Substitutions in a minibinder against a PadR family regulator

The starting design is a helical minibinder of 86 residues, and its target is a PadR family transcriptional regulator from an Armatimonadota bacterium.

Target sequence: MVSYKCDTHLYARCCMRRRFCRGRHGEGEPCYCRPQRLSRLIEPVVLLALKRHPGVHGYELMHHTHNYALAGGSVEPGAVYRVLRQLEHDGMVRSQWVLAEAGAARRIYFLTEEGEALLDDWIEVLRQWHHEMGQFIQDYDRMKEG

Starting design: MRFLRRLFRRLRRRLRRLLEDNEEMENYLQWREYEAQDYFEELQERARGASREEAEELMRQFEENLEASAEQIYQEILRIYRRQNQ

Predicted structure:
Amino acid sequence: MVSYKCDTHLYARCCMRRRFCRGRHGEGEPCYCRPQRLSRLIEPVVLLALKRHPGVHGYELMHHTHNYALAGGSVEPGAVYRVLRQLEHDGMVRSQWVLAEAGAARRIYFLTEEGEALLDDWIEVLRQWHHEMGQFIQDYDRMKEG
Amino acid sequence: MRFLRRLFRRLRRRLRRLLEDNEEMENYLQWREYEAQDYFEELQERARGASREEAEELMRQFEENLEASAEQIYQEILRIYRRQNQ
């Protein structure tokens, strides 16, 4: 069992996106969130890509996410699209429709101040995971030397 | 939503040979389909608060936008094809 007091990653995740889980243990109470799997780091990659490329069309943003192995390689458009929709719903991203010369509507995206803060929180989580992975690899390397 | 699904089915039929075993083109098309659905839903929400005349104008604009999107999508798929086959 992971204690919310002993796992700042779980607390940060609950606080970063929603202060409290809806309908689980009563309104307004902190929730216990499961740790993110390493193979599903789409959200921080989307946030970083958008910070680097503000005002980009969504498909181009998805293309930029493929530059980061953290997203797990070739990510399905639906997965990226759903993350963007959720981030906008939560106030981390904003968007607007832009009409091309031919009248076709395309959506462009921007990171909000709250989205910037969410990205910073994600980076803190990733720093801790990087440290933990380093310790694990060191233990293996020491065993091989002994 | 039938109208949207019919349009994209028609577009996929037009592009069938180009789309075979082409993940990039399929990904692009899928993204544009999601975008068109959201555009329609957002216009529907605006129409709910509008007069009958305003709602009819919004739907007319949507149909024009959808046709423009279909042509744009077709041209972008051709652009991807040319890039991949240089």
């Amino acid at each position: 069992m992971v204690s919310y007091k002993c796992d700042t990653h779980l607390y940060a995740r609950c606080c970063m996106r929603r202060r409290f889980c809806r309908g689980r243990h009563g309104e307004g109470e902190p929730c216990y969130c499961r740790p993110q799997r390493l193979s599903r780091l789409i959200e921080p990659v989307v946030l970083l890509a958008l910070k680097r490329h503000p005002g980009v069309h969504g498909y181009e943003l998805m293309h930029h996410t493929h530059n980061y192995a953290l997203a797990g390689g070739s990510v399905e458009p639906g997965a990226v699209y759903r993350v963007l929709r959720q981030l906008e719903h939560d106030g981390m991203v904003r968007s607007q429709w832009v009409l091309a010369e031919a009248g076709a509507a395309r959506r462009i995206y921007f990171l909000t101040e709250e989205g910037e803060a969410l990205l910073d929180d994600w980076i803190e989580v990733l720093r801790q995971w990087h440290h933990e992975m380093g310790q694990f690899i060191q233990d293996y390397d020491r065993m091989k030397e002994g | 939503m039938r109208f949207l699904r019919r349009l994209f089915r028609r577009l996929r039929r037009r592009l069938r040979r180009l789309l075979e075993d082409n993940e990039e083109m399929e990904n692009y098309l899928q993204w544009r389909e999601y975008e068109a659905q959201d555009y329609f839903e957002e216009l529907q929400e605006r129409a709910r608060g509008a007069s009958r005349e305003e709602a009819e104008e919004l739907m007319r604009q949507f149909e024009e936008n959808l046709e423009a999107s279909a042509e744009q999508i077709y041209q972008e798929i051709l652009r991807i094809y040319r890039r991949q086959n240089q």

The binder's second helix makes most of the contacts. Its Trp31 lies against target Gly58, Tyr59, Met62, Pro77, Val80, Tyr81 and Leu84, while its Glu35, Asp38 and Glu42 pair with target Arg106, Arg85 and Arg107, respectively. The third helix meets target residues 102 to 104.

All structures and binding outcomes here are computed predictions, not measurements. Each trial alters the binder and is compared with the parent, the best design so far.

Trial 1 combines Glu24Tyr, Glu35Arg and Asn65Tyr, and predicted association with the target deteriorates sharply. In the parent, the backbone of Glu24 hydrogen-bonds to target Tyr59, Asn65 bonds to the backbone of target Gly103, and Glu35 pairs with target Arg106. The variant cannot be placed reliably. Arginine facing arginine is a plausible problem, but the three effects cannot be separated.

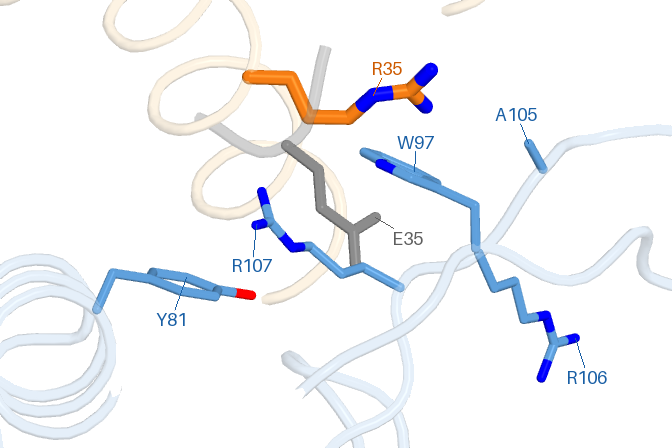
Glu35Arg near target Arg106 and Arg107, with the old side chain gray, the new one orange and target residues blue. In every panel, a dashed line is a polar contact in that particular model; the text goes by what most predictions agree on, which may be fewer bonds.

Trial 2 tests Trp31Asn, and the computed verdict is a loss. Asparagine touches target Tyr59 and bonds to its backbone, but gives up the rest of the tryptophan's contacts. A small polar group probably cannot replace a broad ring on this largely hydrophobic patch.

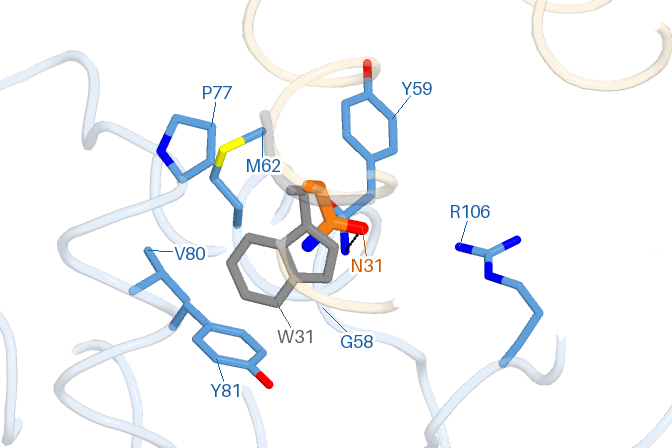
Trp31Asn among target Tyr59, Met62, Pro77, Val80 and Tyr81.

In trial 3, the predicted affinity with Trp31Arg, Glu35Asp and Tyr39Pro trails far behind the parent's. No dependable pose emerges. Each substitution could contribute: arginine brings charge to the hydrophobic patch, aspartate shortens the reach toward target Arg106, and proline can disrupt the helix where tyrosine lay against target Trp97 and Ala105.

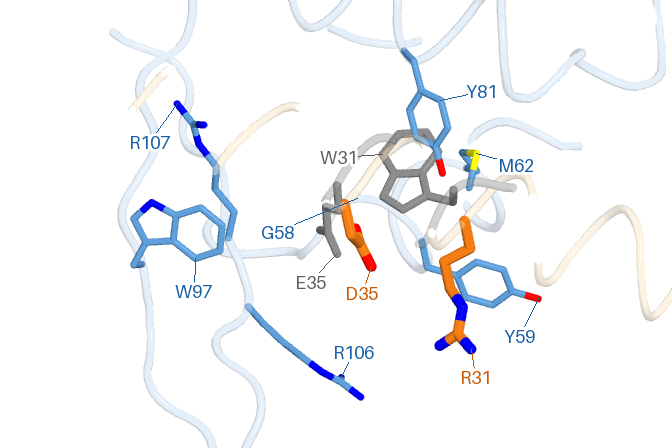
Trp31Arg and Glu35Asp with target Tyr59, Tyr81, Arg106 and Arg107.

What Glu35Val produces in trial 4 is much weaker predicted binding. Valine touches target Trp97, but loses both the salt bridge to target Arg106 and the hydrogen bond to the backbone of target Arg107. This site appears to need a side chain that can reach those polar partners.

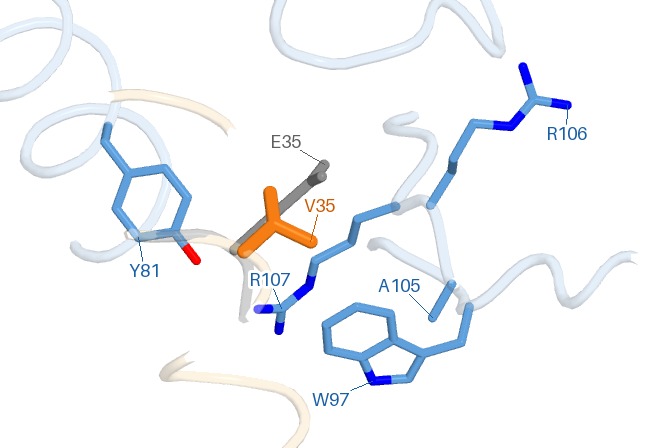
Glu35Val beside target Trp97, Arg106 and Arg107.

With Tyr39Phe in trial 5, the modelled association seems to hold. Either ring rests against target Trp97 and Ala105, so the hydroxyl looks dispensable. Without a gain, the starting design remains the parent.

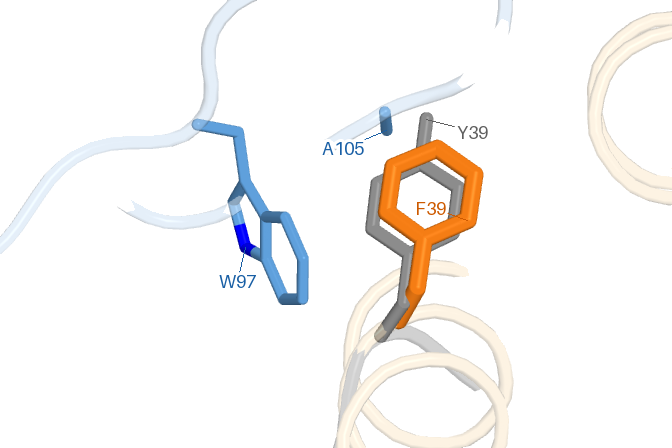
Tyr39Phe beside target Trp97 and Ala105.

Trial 6 joins Tyr34Arg, Asp38Asn and Glu42Asn, and the predicted verdict is a heavy loss. Arg34 keeps the tyrosine's packing against target Gly78 and Tyr81, though not its hydrogen bond. Asn38 hydrogen-bonds to target Arg107, while Asn42 only grazes target Trp97. The salt bridges from both positions disappear. Removing two acids and adding a base probably suits this arginine-rich surface poorly.

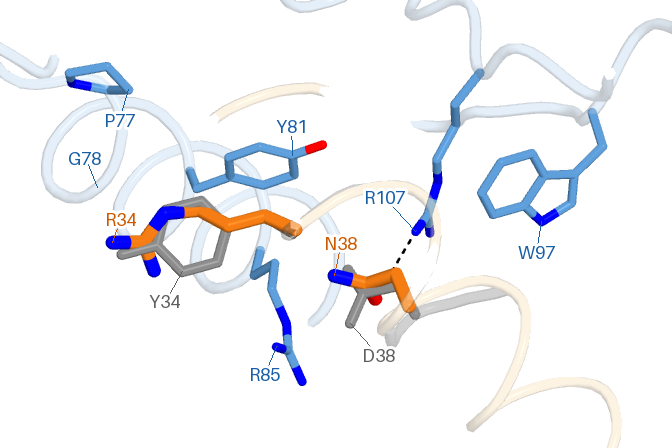
Asp38Asn and Tyr34Arg with target Gly78, Tyr81, Arg85, Trp97 and Arg107.

The computed affinity with Asn65Phe, in trial 7, roughly equals the parent's. On the third helix, a hydrogen bond to the backbone of target Gly103 gives way to packing against target Ala104, apparently an even exchange. It is not retained.

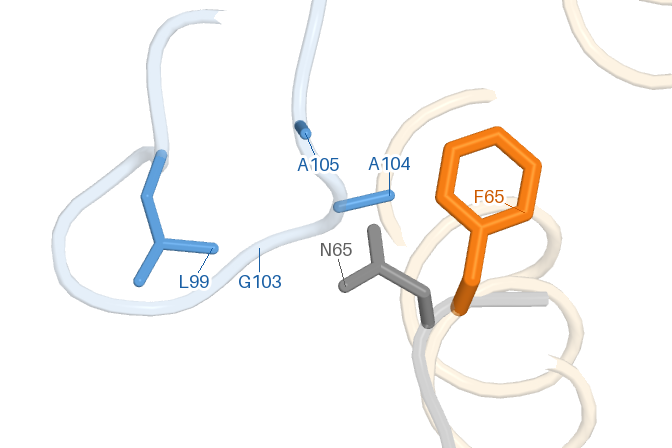
Asn65Phe near target Gly103 and Ala104.

In trial 8, Ala36Thr produces tighter predicted binding. Neither residue at this second-helix position touches the target steadily, and the backbone of binder Tyr34 loses its hydrogen bond to target Tyr81. The contacts do not explain the gain. This variant becomes the parent.

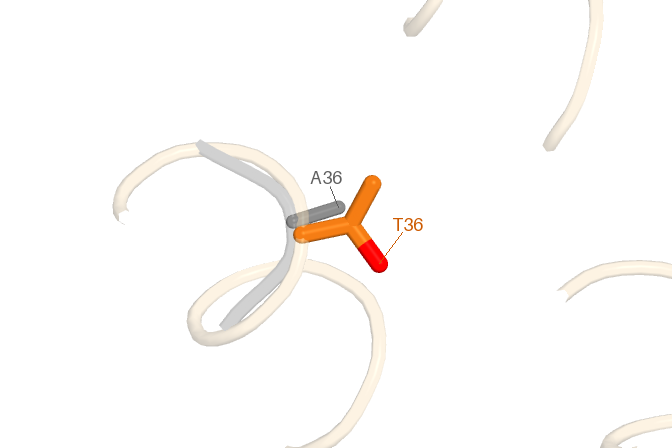
Ala36Thr, with no target residue close enough to be drawn.

With Tyr34Trp in trial 9, predicted association stays about level. The larger ring adds target Pro77 to its contacts with Gly78 and Tyr81, and the backbone hydrogen bond returns. However, binder Gln30 loses target Pro77 and binder Glu23 loses target Ser74, so the changes may cancel. Tyrosine stays.

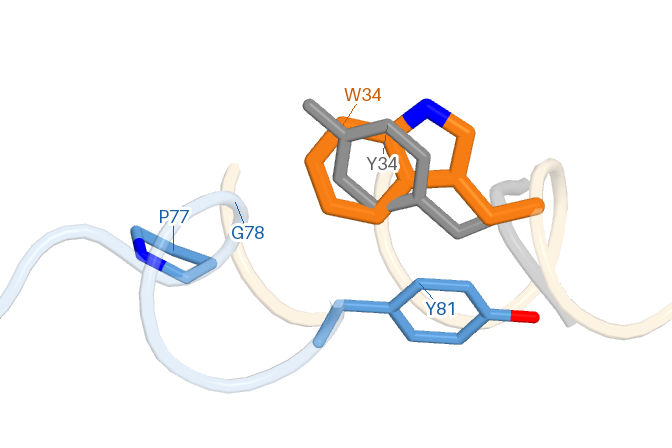
Tyr34Trp beside target Pro77, Gly78 and Tyr81.

Trial 10 tests Ala68Leu, and the computed verdict is neutral. Leucine keeps alanine's contacts with target Gly103 and Ala104 but loses Ala102, while binder Asn65 shifts its hydrogen bond to the backbone of target Ala105. The extra bulk seems merely to rearrange this edge, and is not kept.

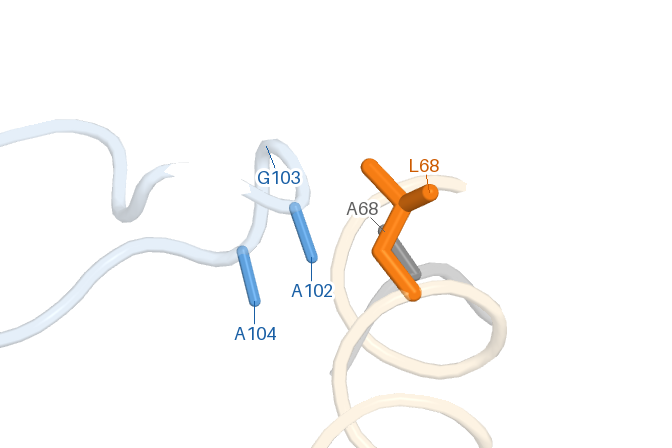
Ala68Leu beside target Ala102, Gly103 and Ala104.

In trial 11, the affinity expected from Glu35Gln, Asn65Leu and Ser69Ala falls far below the parent's. The variant has no reliable placement. It removes the charge facing target Arg106, the amide bonded to target Gly103, and a hydroxyl from a residue that skims target Ala104 and Ala105. Given trials 4 and 7, position 35 is the likeliest cause, though it is not isolated.

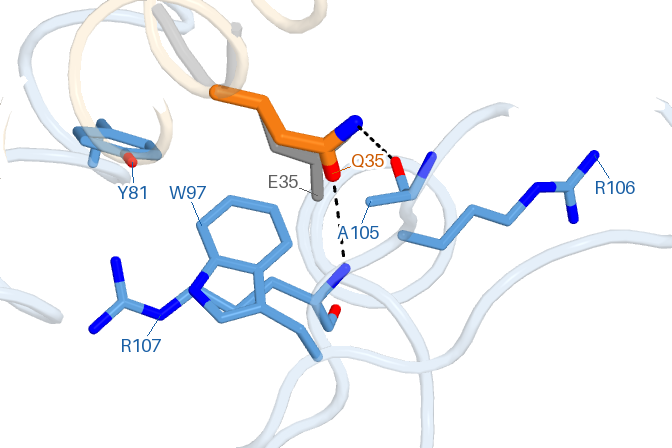
Glu35Gln near target Trp97, Arg106 and Arg107.

Trial 12 applies Tyr39Phe to the Thr36 parent and produces essentially unaltered predicted binding. The ring again meets target Trp97 and Ala105, supporting the view that the hydroxyl adds little. The parent is unchanged.

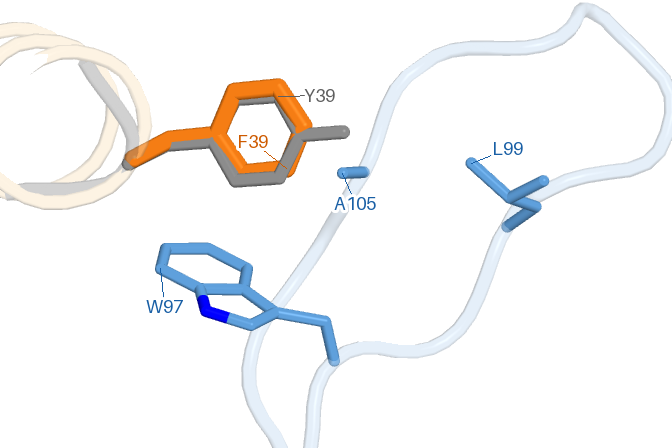
Tyr39Phe with target Trp97, Leu99 and Ala105.

With Tyr39Phe, Phe62Gly and Gln72Glu in trial 13, the modelled association seems to improve. Phe39 keeps the tyrosine's contacts, and binder position 62 has no steady contact before or after. Glu72 still touches target Ala104 and adds a salt bridge to target Arg106, while binder Glu35 loses its own bridge to that arginine. Binder Arg32 and Ser69 gain hydrogen bonds to the backbone of target Ala105. The new charge pair may help, but neither Gln72Glu nor Phe62Gly is tested alone. All three substitutions enter the new parent.

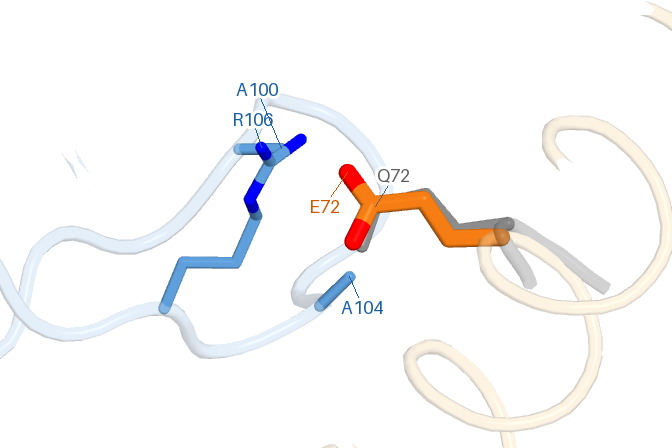
Gln72Glu near target Ala104 and Arg106.

Trial 14 tests Asn65Gln, and the predicted verdict is a loss. The longer amide touches target Leu99 instead of bonding to the backbone of Gly103, and binder Arg32 stops packing against target Arg106. Phenylalanine also gave up that bond, without penalty in an earlier parent, so its contact with target Ala104 may compensate in a way that glutamine's does not.

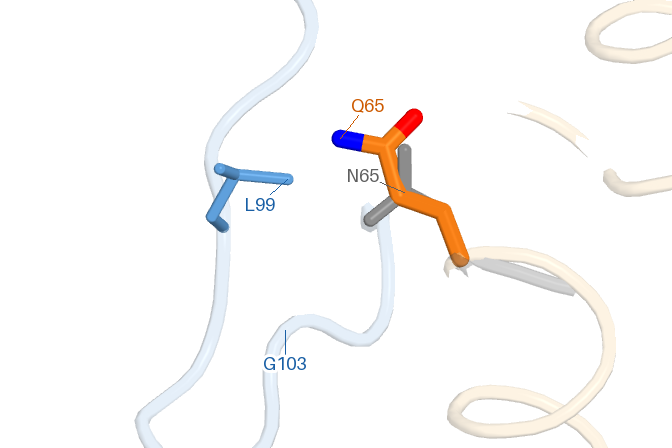
Asn65Gln beside target Leu99 and Gly103.

In trial 15, the predicted affinity with Glu23Gln, Glu35Asp and Glu42Met trails the parent's. Gln23 loses the hydrogen bond to target Ser74. Asp35 bonds to target Tyr81 instead of the Arg107 backbone. Met42 still touches target Trp97, but lacks glutamate's hydrogen bond to it and its salt bridges to target Arg85 and Arg107. Binder Asp38 gains a bridge to target Arg107, apparently too little to offset the combined losses.

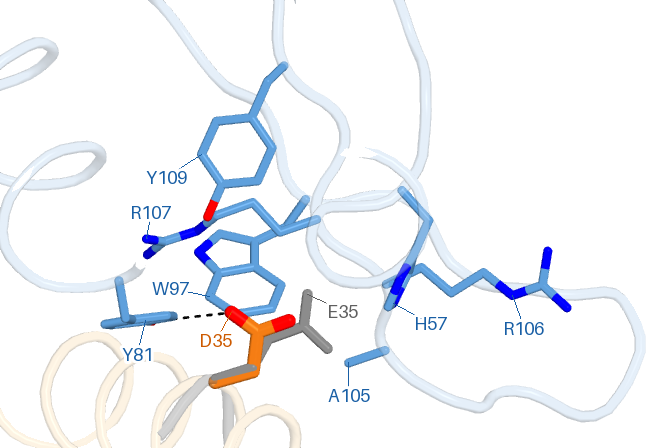
Glu35Asp with target Tyr81, Trp97, Arg106 and Arg107.

What Glu35Tyr produces in trial 16 is far weaker predicted binding. No convincing pose is found. In this parent Glu35 has no salt bridge, yet it fits against target Trp97, Arg106 and Arg107 and bonds to the Arg107 backbone. A bulky ring probably cannot reproduce that fit.

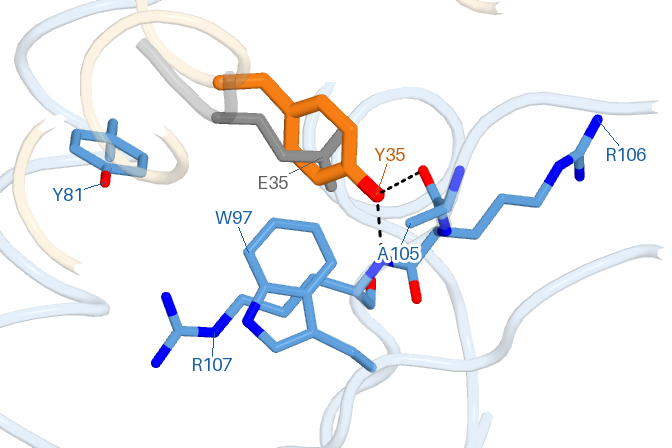
Glu35Tyr near target Trp97, Arg106 and Arg107.

With Gln30Glu in trial 17, the computed association seems to hold. Both similarly shaped side chains rest on target Pro77, and the added charge finds no partner. Glutamine stays.

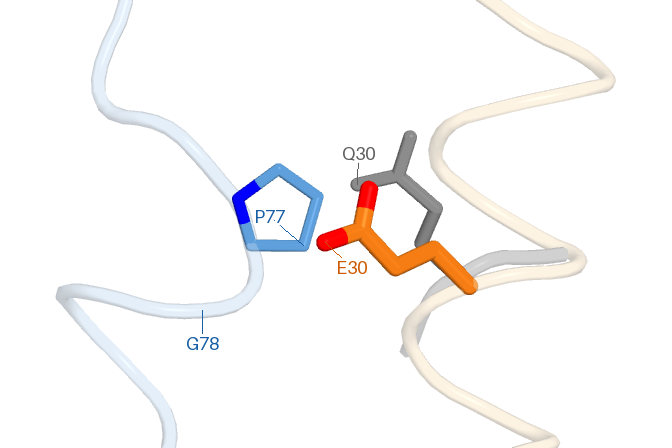
Gln30Glu beside target Pro77 and Gly78.

The best design overall comes from trial 13 and carries Ala36Thr, Tyr39Phe, Phe62Gly and Gln72Glu. It is predicted to bind far better than the starting design, with a confidently modelled interface.

Final design: MRFLRRLFRRLRRRLRRLLEDNEEMENYLQWREYETQDFFEELQERARGASREEAEELMRQGEENLEASAEEIYQEILRIYRRQNQ

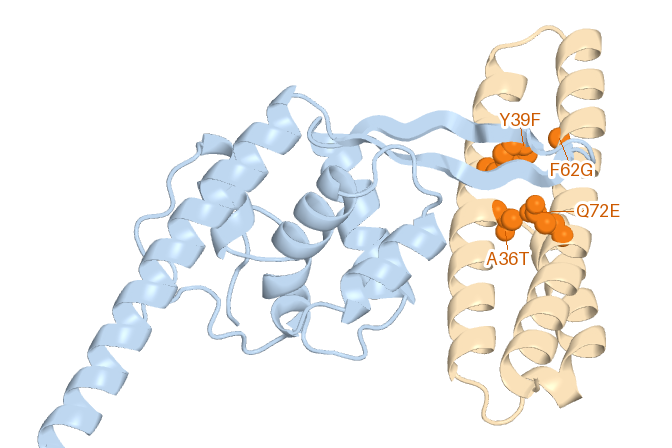
The final complex, with the target pale blue, the binder pale orange and side chains that differ from the start as orange spheres.

For this target, the predictions favor an aromatic anchor beside a row of acids. Binder Trp31 covers the hydrophobic patch around target Tyr59 and Tyr81. Position 35 favors glutamate, probably for its reach and its bond to the target backbone, and every variant replacing it fares worse. Grouped substitutions also suggest keeping Asp38 and Glu42 toward target Arg85 and Arg107, and placing Glu72 near target Arg106.

The surrounding positions allow more choice: tyrosine or tryptophan at 34, tyrosine or phenylalanine at 39, glutamine or glutamate at 30, and alanine or leucine at 68. Thr36 is favored for reasons the contacts leave open. The predictions argue against a small polar residue at 31, valine or tyrosine at 35, glutamine at 65, and stripping negative charge from the face that meets the target's arginines.